# Mutating a nanobody against a ToxN/AbiQ family toxin

Target sequence: MTLQLYQVNDQYIKYLNSIDNRVPYNHEKNTWPYVGVIFSIKNYNYFIPLSSPKTKYKTLKENRTLTKIDKGCLGVLNHNNMFPVARGEFQKLDINNLDKQYAMLLLKQQKEIRKLENKIKRKSKKLYDLVNIDTLDNSGLKKFVVNLNY

Starting nanobody sequence: EVQLVESGGGLVQPGGSLRLSCAASGFRIELFRMYWVRQAPGKGLEWVSEIRGLEGITKYADSVEGRFTISRDNAKNTLYLQMNSLRPEDTAVYYCAKGSLFIGLGPGYFSSRGQGTLVTVSS

Computed backbone of the complex, before any changes:
Amino acid sequence: MTLQLYQVNDQYIKYLNSIDNRVPYNHEKNTWPYVGVIFSIKNYNYFIPLSSPKTKYKTLKENRTLTKIDKGCLGVLNHNNMFPVARGEFQKLDINNLDKQYAMLLLKQQKEIRKLENKIKRKSKKLYDLVNIDTLDNSGLKKFVVNLNY
Amino acid sequence: EVQLVESGGGLVQPGGSLRLSCAASGFRIELFRMYWVRQAPGKGLEWVSEIRGLEGITKYADSVEGRFTISRDNAKNTLYLQMNSLRPEDTAVYYCAKGSLFIGLGPGYFSSRGQGTLVTVSS
């Protein structure tokens, strides 16, 4: 499927935020945009949150977890933040119903994201496989750590 | 609210078997990396087993591989640990633990665990 911008049902995001607080939840009723569908497994579809551009993104270096949109001028995608969305909990973002200035930004971002589609999907799937399928060393006490820093 | 409730521990003779259960609520277990960890008396936490991804890939500590089997029943939202050929060194409080929703945090992270269930293996 071609990548595009989606919204995720508010109750579903609120639920996810309640069980993992690094999933952002916007109490201001504005819909947060998500890039997808990256890939699907069974009844779940993976998405990456899309943030607004920040000046600091221009100086970041790409790596296996970070992809720059328009050399960082239109933001970045952090593949570490991809997460599953249940079937029926997302829909295409209706960009035309948004504030005109914001809608123009999102259209520019979507255009650049589509140019990067193969790269985004490949990096995302490789990271998923590295974390979930390829295991370097999960045995013993020294690997097991509670991560208190996000 | 996230809750994890372990059960099925008890006293068993060497060579015996037990099946531990972990009833989860407040989240779907198939979306998270799920762990069994244990703590022997006077020792730190030891990773025992995990099940990960929607594919259900399983991994085990060397000390239990071939004897223990992790599984889950997604419809019941319940994680299991079948423990066979138990040894005195398996004596511990066993906990189930939930990892992060985010894919990139990987192994070695968990955000919640239950209260534990005691397994004692002795003659």

The target is a ToxN/AbiQ family toxin from a type III toxin-antitoxin system of Mammaliicoccus, and the binder is a 123-residue nanobody (VHH). Numbering runs sequentially along each chain, without an antibody scheme. All structures and binding outcomes here are computed predictions rather than measurements.

The site on the target includes a helix carrying Y15, L16 and I19, the following loop with D20 and R22, strand residues Y44 and Y46, the stretch from N80 to P84, and a helix spanning L127 to I133. At the start, the binder's CDR1 lies against target I19 and Y44, CDR2 reaches the latter helix, and CDR3 sets L101, F102 and I103 on the largely hydrophobic surface between them. Each variant is made from the working design, the best so far, and compared with it.

## 1. P107R

Does P107R make the binder stick better to the target?

Prediction: No, modelled binding stays roughly where it was.

The CDR3 proline only grazes target K143, and arginine finds no lasting partner despite its reach and charge. The starting sequence remains the working design.

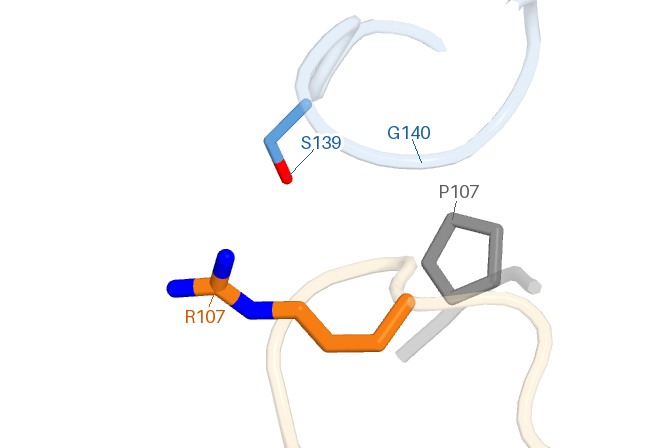
P107R near target S139 and G140, with the old binder laid onto the new pose, the old side chain gray, the new one orange and target residues blue. These views use one predicted model apiece and draw its polar contacts as dashes; some don't hold up in repeat predictions, and the text doesn't count them.

## 2. E55L

Would one anticipate the E55L variant to bind less well than the working design?

Prediction: No, comparable binding is anticipated.

In CDR2, E55 rests against target I41 and Y128 and hydrogen-bonds to the tyrosine. Leucine cannot make that bond and instead lies against target Y128 and I133. Hydrophobic contact may offset the polar loss. The mutation is not kept.

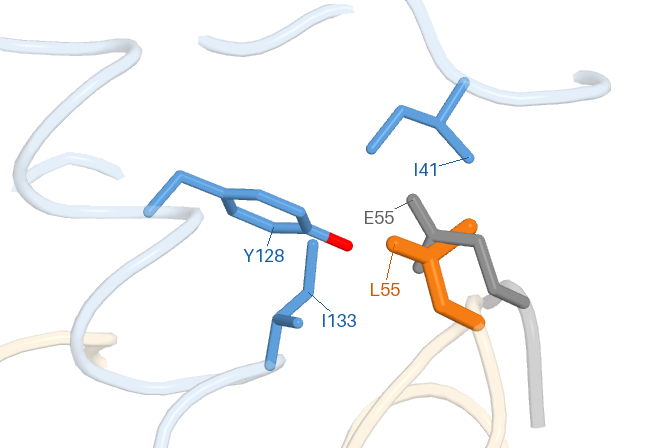
E55L with target I41, Y128 and I133.

## 3. R52T and Y109D

What do R52T and Y109D together do to complex formation?

Prediction: They are expected to leave it essentially unaffected.

R52 in CDR2 hydrogen-bonds to the backbone of target V131 and leans on N132, which the shorter threonine hardly reaches. In CDR3, aspartate gives up the contact Y109 makes with target N147. The pose shifts, perhaps compensating for these losses. Neither mutation is carried forward.

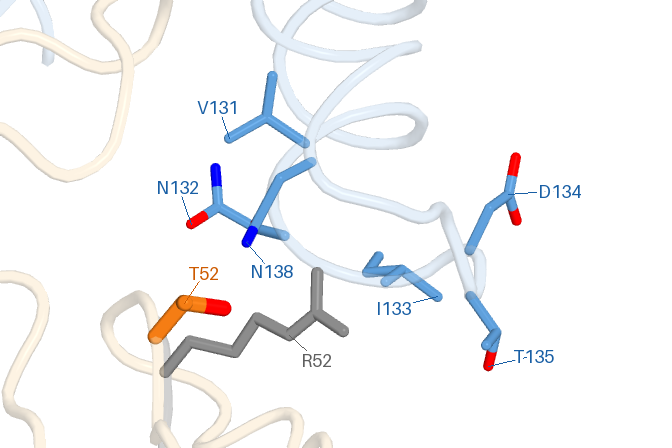
R52T beside target V131 to T135 and N138.

## 4. F32L

How would F32L change the interaction with the target?

Prediction: It would strengthen the modelled interaction.

F32 in CDR1 sits against target I19, whereas the smaller leucine only brushes it. Binder L101 now meets that isoleucine, and binder V2 leaves it. Removing the ring may let CDR3 settle more snugly against the helix, so a mutation can matter through its neighbours. F32L joins the working design.

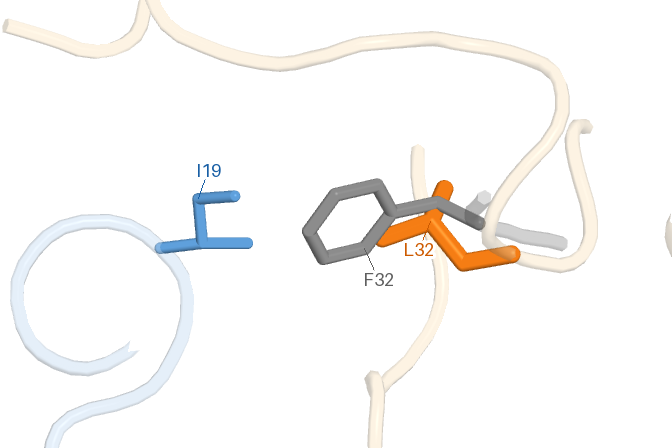
F32L next to target I19.

## 5. R28M

Is binding impaired by R28M?

Prediction: No, it is predicted to be preserved.

In the working design, this CDR1 arginine skims target Y15 and Y44. Methionine hydrogen-bonds to target Y15 through its backbone, an interaction that needs no particular side chain. The positive charge appears dispensable, but with no gain, R28 stays.

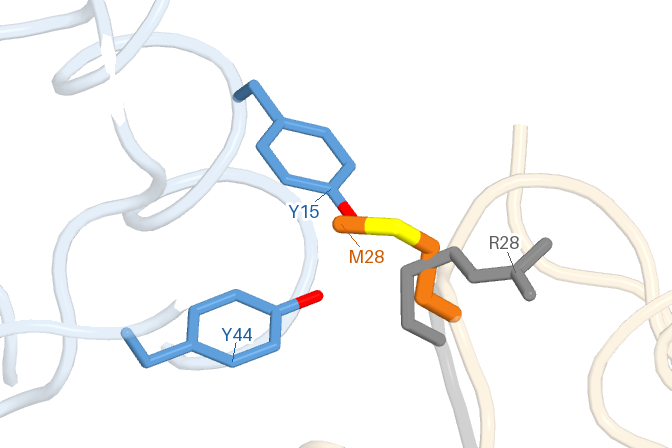
R28M with target Y15 and Y44.

## 6. E30W and S111Y

What is the consequence of E30W with S111Y for target engagement?

Prediction: Engagement is expected to be weaker.

At CDR1 position 30, tryptophan makes no more than glancing contact with target Y44, just as glutamate does. In CDR3, S111 has no stable partner, and tyrosine only brushes target N147 to Y150.

Elsewhere, binder L31, R52 and I57 gain contacts with target Y15, V131 and N132, respectively. However, L31 comes off target P84, and binder E55 loses its hydrogen bond to target Y128. These losses may outweigh the gains, though neither mutation can be singled out. Both are dropped.

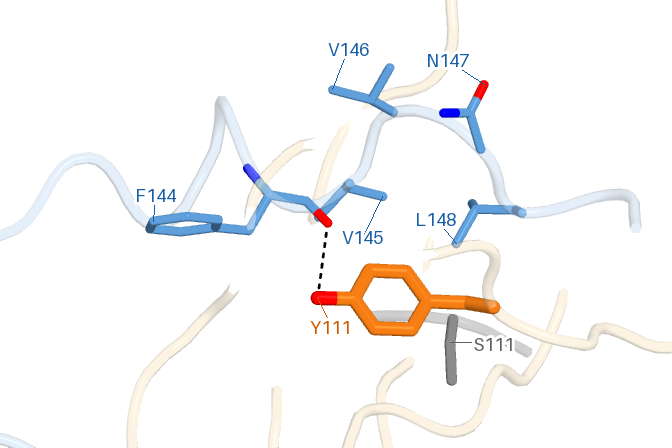
S111Y alongside target F144 to L148.

## 7. E30R

Does E30R make the binder hold the target more tightly?

Prediction: No, it makes computed binding worse.

Replacing the glutamate at the edge of target Y44 puts a positive charge close to target K42. Binder L31 again parts from target P84. A larger residue at position 30 may dislodge its neighbour, which would also fit the tryptophan variant, and charge repulsion probably adds to the cost here. E30 stays.

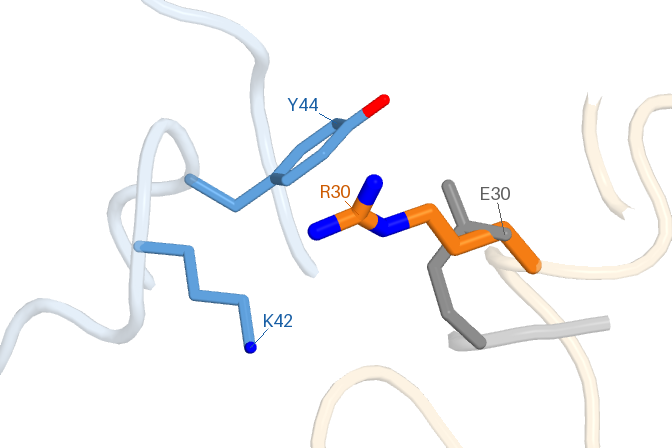
E30R near target K42 and Y44.

## 8. L31Y

Would one expect the L31Y variant to bind less well than the working design?

Prediction: Yes, far weaker binding is expected.

L31 in CDR1 nestles against target Y44 and P84. With tyrosine, the complex cannot be placed reliably, so its contacts are unknown. A plausible reading is that a long, rigid ring with a polar tip does not fit a space suited to leucine. L31 is retained.

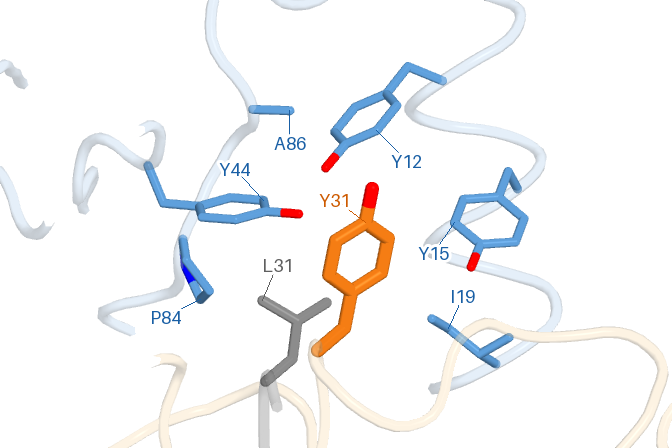
L31Y among target Y12, Y15, I19, Y44, P84 and A86.

## 9. I103V and G106L

How does complex formation respond to I103V plus G106L?

Prediction: It is computed to stay about the same.

In CDR3, I103 contacts target M82, L127, Y128 and V131. Valine, one carbon smaller but similarly branched, trades target V131 for Y46 and forms a backbone-to-backbone hydrogen bond with M82. Binder position 106 has no consistent contact as glycine or leucine. The hydrophobic patch seems to accept valine, but the pair is not adopted.

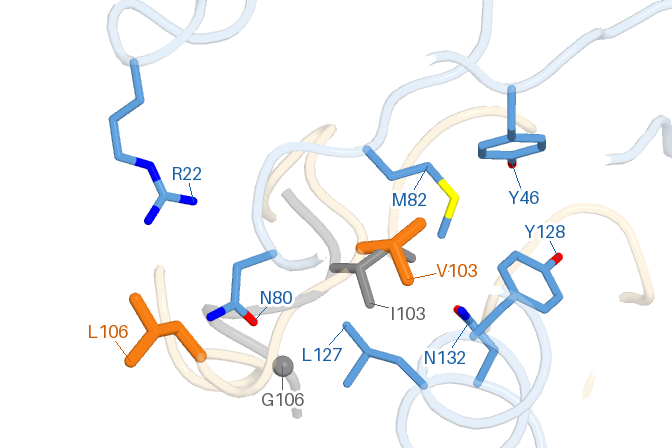
I103V and G106L with target R22, Y46, N80, M82, L127, Y128 and N132.

## 10. F102W

How would F102W alter the interaction?

Prediction: It would likely leave the modelled strength unchanged.

F102 in CDR3 lies against target R22, V23 and N81. With tryptophan the pose shifts, and the larger ring meets target Y46, M82, P84 and Y128, hydrogen-bonding to Y46. Binder L105 also gains target L127 and L130.

In exchange, binder S100 loses its hydrogen bond to target D20, while binder L101 and I103 lose target I19 and Y128, respectively. The gains and losses apparently cancel, and F102 stays.

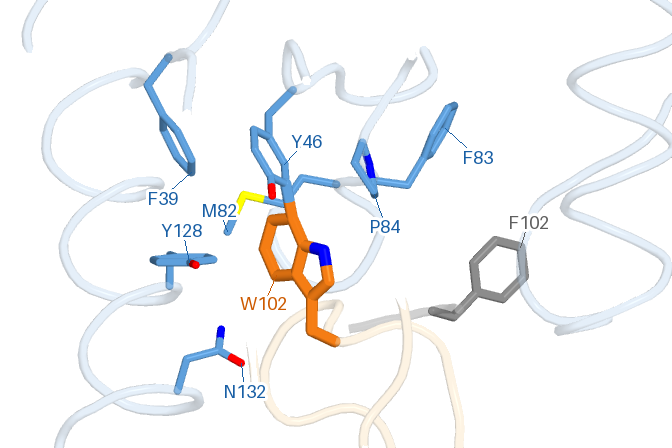
F102W with target Y46, M82, P84 and Y128 among the residues drawn, the old binder laid onto the new pose.

## 11. L101F and S112V

Is binding impaired by L101F with S112V?

Prediction: No, it is expected to hold at about the same level.

Both positions are in CDR3. Phenylalanine keeps leucine's packing against target L16, I19 and D20 and extends to V23 and P84, but the backbone hydrogen bond to D20 disappears. Binder position 112, previously unengaged, pairs its backbone with that of target N147. The wider contact brings no net benefit, and neither mutation is kept.

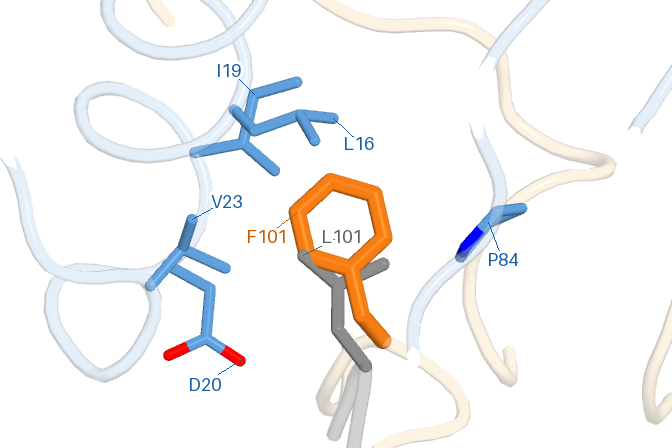
L101F with target L16, I19, D20, V23 and P84.

## 12. G108L

What does G108L mean for target engagement?

Prediction: Probably no change in computed engagement.

Leucine gives this unengaged CDR3 position a hydrophobic contact with target L141, while binder L105 comes away from target R22. One peripheral contact seems to replace another, and the working design stands.

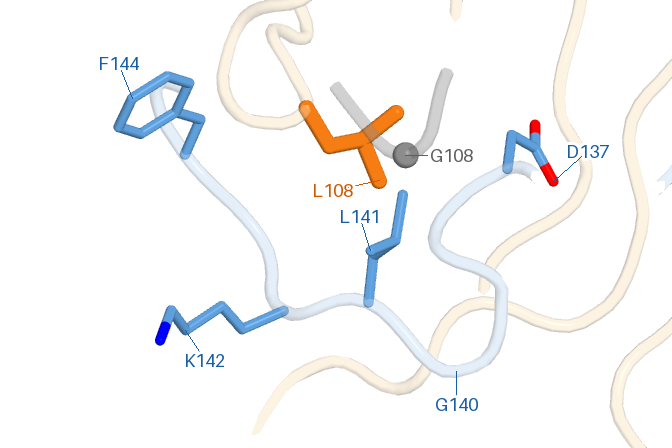
G108L near target D137, G140, L141, K142 and F144.

## 13. Y109T

Does Y109T help the binder stick to the target?

Prediction: No, predicted binding stays about level.

This CDR3 tyrosine now only grazes target R22, and threonine makes no persistent contact. The ring appears to contribute little in this pose. The working design is unchanged.

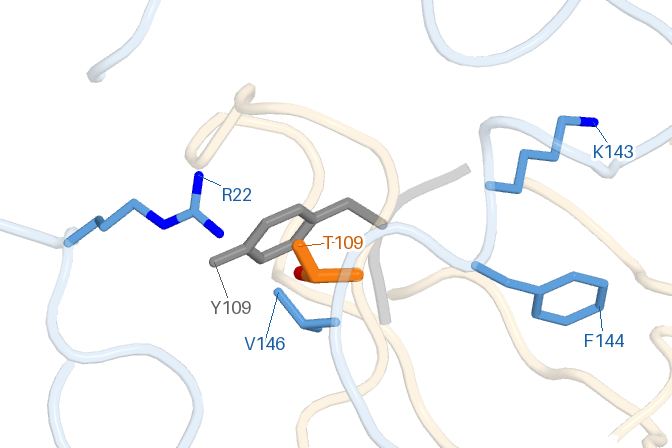
Y109T with target R22, K143, F144 and V146.

## 14. G53R and E55G

Would one anticipate the variant with G53R and E55G to bind less well than the working design?

Prediction: No, one would anticipate far better binding.

In CDR2, G53 scarcely reaches target Y128 and N132, whereas arginine lies against N132. Glycine at 55 gives up glutamate's hydrogen bond to target Y128 and its packing against Y128 and I133. The pose shifts: binder I103 exchanges target V131 for Y46, binder R33 loses its bond to the target V131 backbone, and binder L54 leaves target I41.

A long polar side chain suits asparagine, and a flexible glycine may help the loop settle. Still, the contacts explain the size of the gain poorly, and neither mutation is tested alone. Both join F32L in the working design.

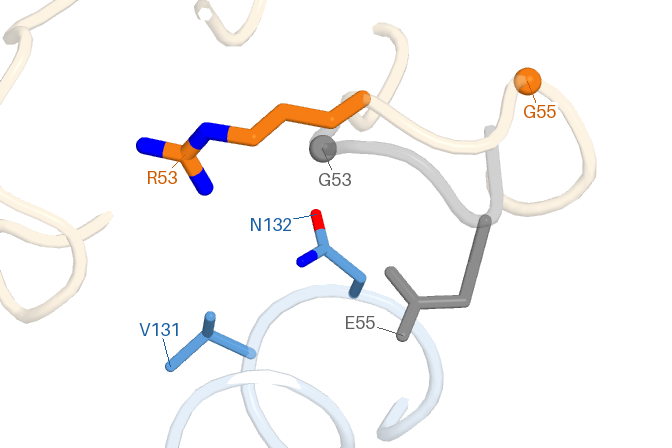
G53R and E55G near target V131 and N132, with the old binder laid onto the new pose.

## 15. I103L

What is the outcome of I103L for complex formation?

Prediction: Complex formation is predicted to be strongly disfavoured.

Leucine keeps isoleucine's contacts with target M82, L127 and Y128, but loses Y46 and the backbone pairing with M82. As the pose shifts, binder R53 leaves target N132, and binder F102 trades target F83 for D20. New hydrogen bonds from binder E30 to target Y44 and from binder R33 to the target V131 backbone do not make up the difference.

Isoleucine and valine both branch at the beta carbon, while leucine branches farther out. Shape may therefore matter more than size here, although valine was tried in an earlier design and with a second mutation. I103 stays.

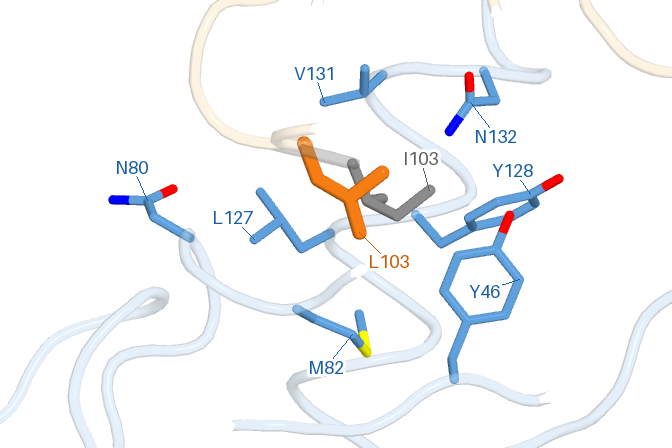
I103L among target Y46, N80, M82, L127, Y128, V131 and N132.

## 16. Y109T

How would Y109T change the interaction in the current working design?

Prediction: It would strengthen the computed interaction.

Y109 now rests against target R22, while threonine again has no lasting contact. The pose shifts, and the backbone of binder G106 hydrogen-bonds to that arginine. Binder V2 and K98 gain target S18 and I19, respectively, and binder I103 loses target Y46.

Removing the ring may free the arginine to meet the CDR3 backbone. The same mutation is neutral in variant 13, so its benefit appears to depend on the altered CDR2. Y109T is kept.

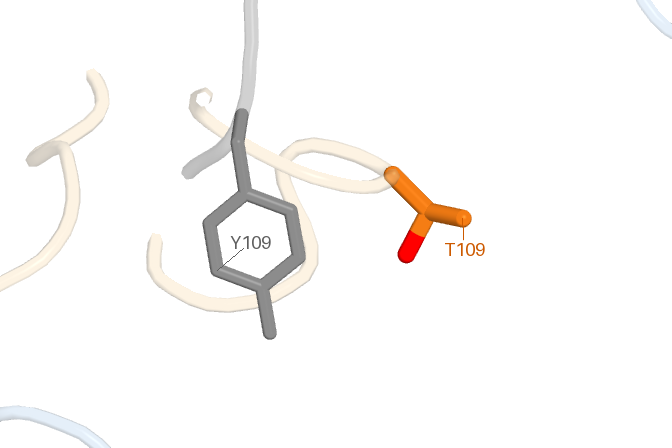
Y109T with the old binder laid onto the new pose and no target residue close enough to be drawn.

## The final design

The best design carries F32L, G53R, E55G and Y109T. It is predicted to bind far better than the start, with a confidently modelled interface.

Final sequence: EVQLVESGGGLVQPGGSLRLSCAASGFRIELLRMYWVRQAPGKGLEWVSEIRRLGGITKYADSVEGRFTISRDNAKNTLYLQMNSLRPEDTAVYYCAKGSLFIGLGPGTFSSRGQGTLVTVSS

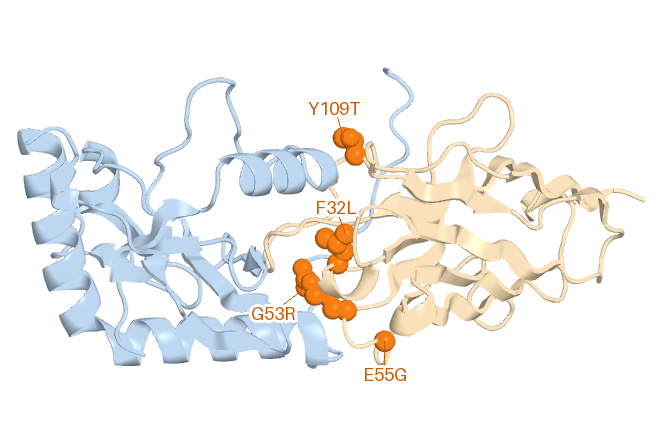
The whole final complex, with the target pale blue, the binder pale orange and side chains that differ from the start as orange spheres.

## What this target wants from a binder

The predictions favour a hydrophobic CDR3 tip held by hydrogen bonds. Binder L101 covers target L16, I19 and P84, aromatic F102 meets target R22, V23, N81 and F83, and beta-branched I103 fits against target M82, L127 and Y128. Around them, binder S100 and the L101 backbone bond to target D20, and the backbones of binder I103, G104 and G106 secure target M82, N80 and R22. Larger aromatics at binder 101 and 102 appear tolerated without benefit.

In CDR1, the predictions favour leucine at both 31, against target Y44 and P84, and 32. In CDR2, they favour R53 paired with G55: in the final pose, the arginine hydrogen-bonds to target N132, while binder R33 and R52 bond to the target V131 backbone. With that pair present, the smaller threonine is preferred to tyrosine at binder 109.

The binder changes predicted to cost most are tyrosine at 31 and leucine at 103. Arginine at 30, near target K42, is also disfavoured, as is E30W combined with S111Y.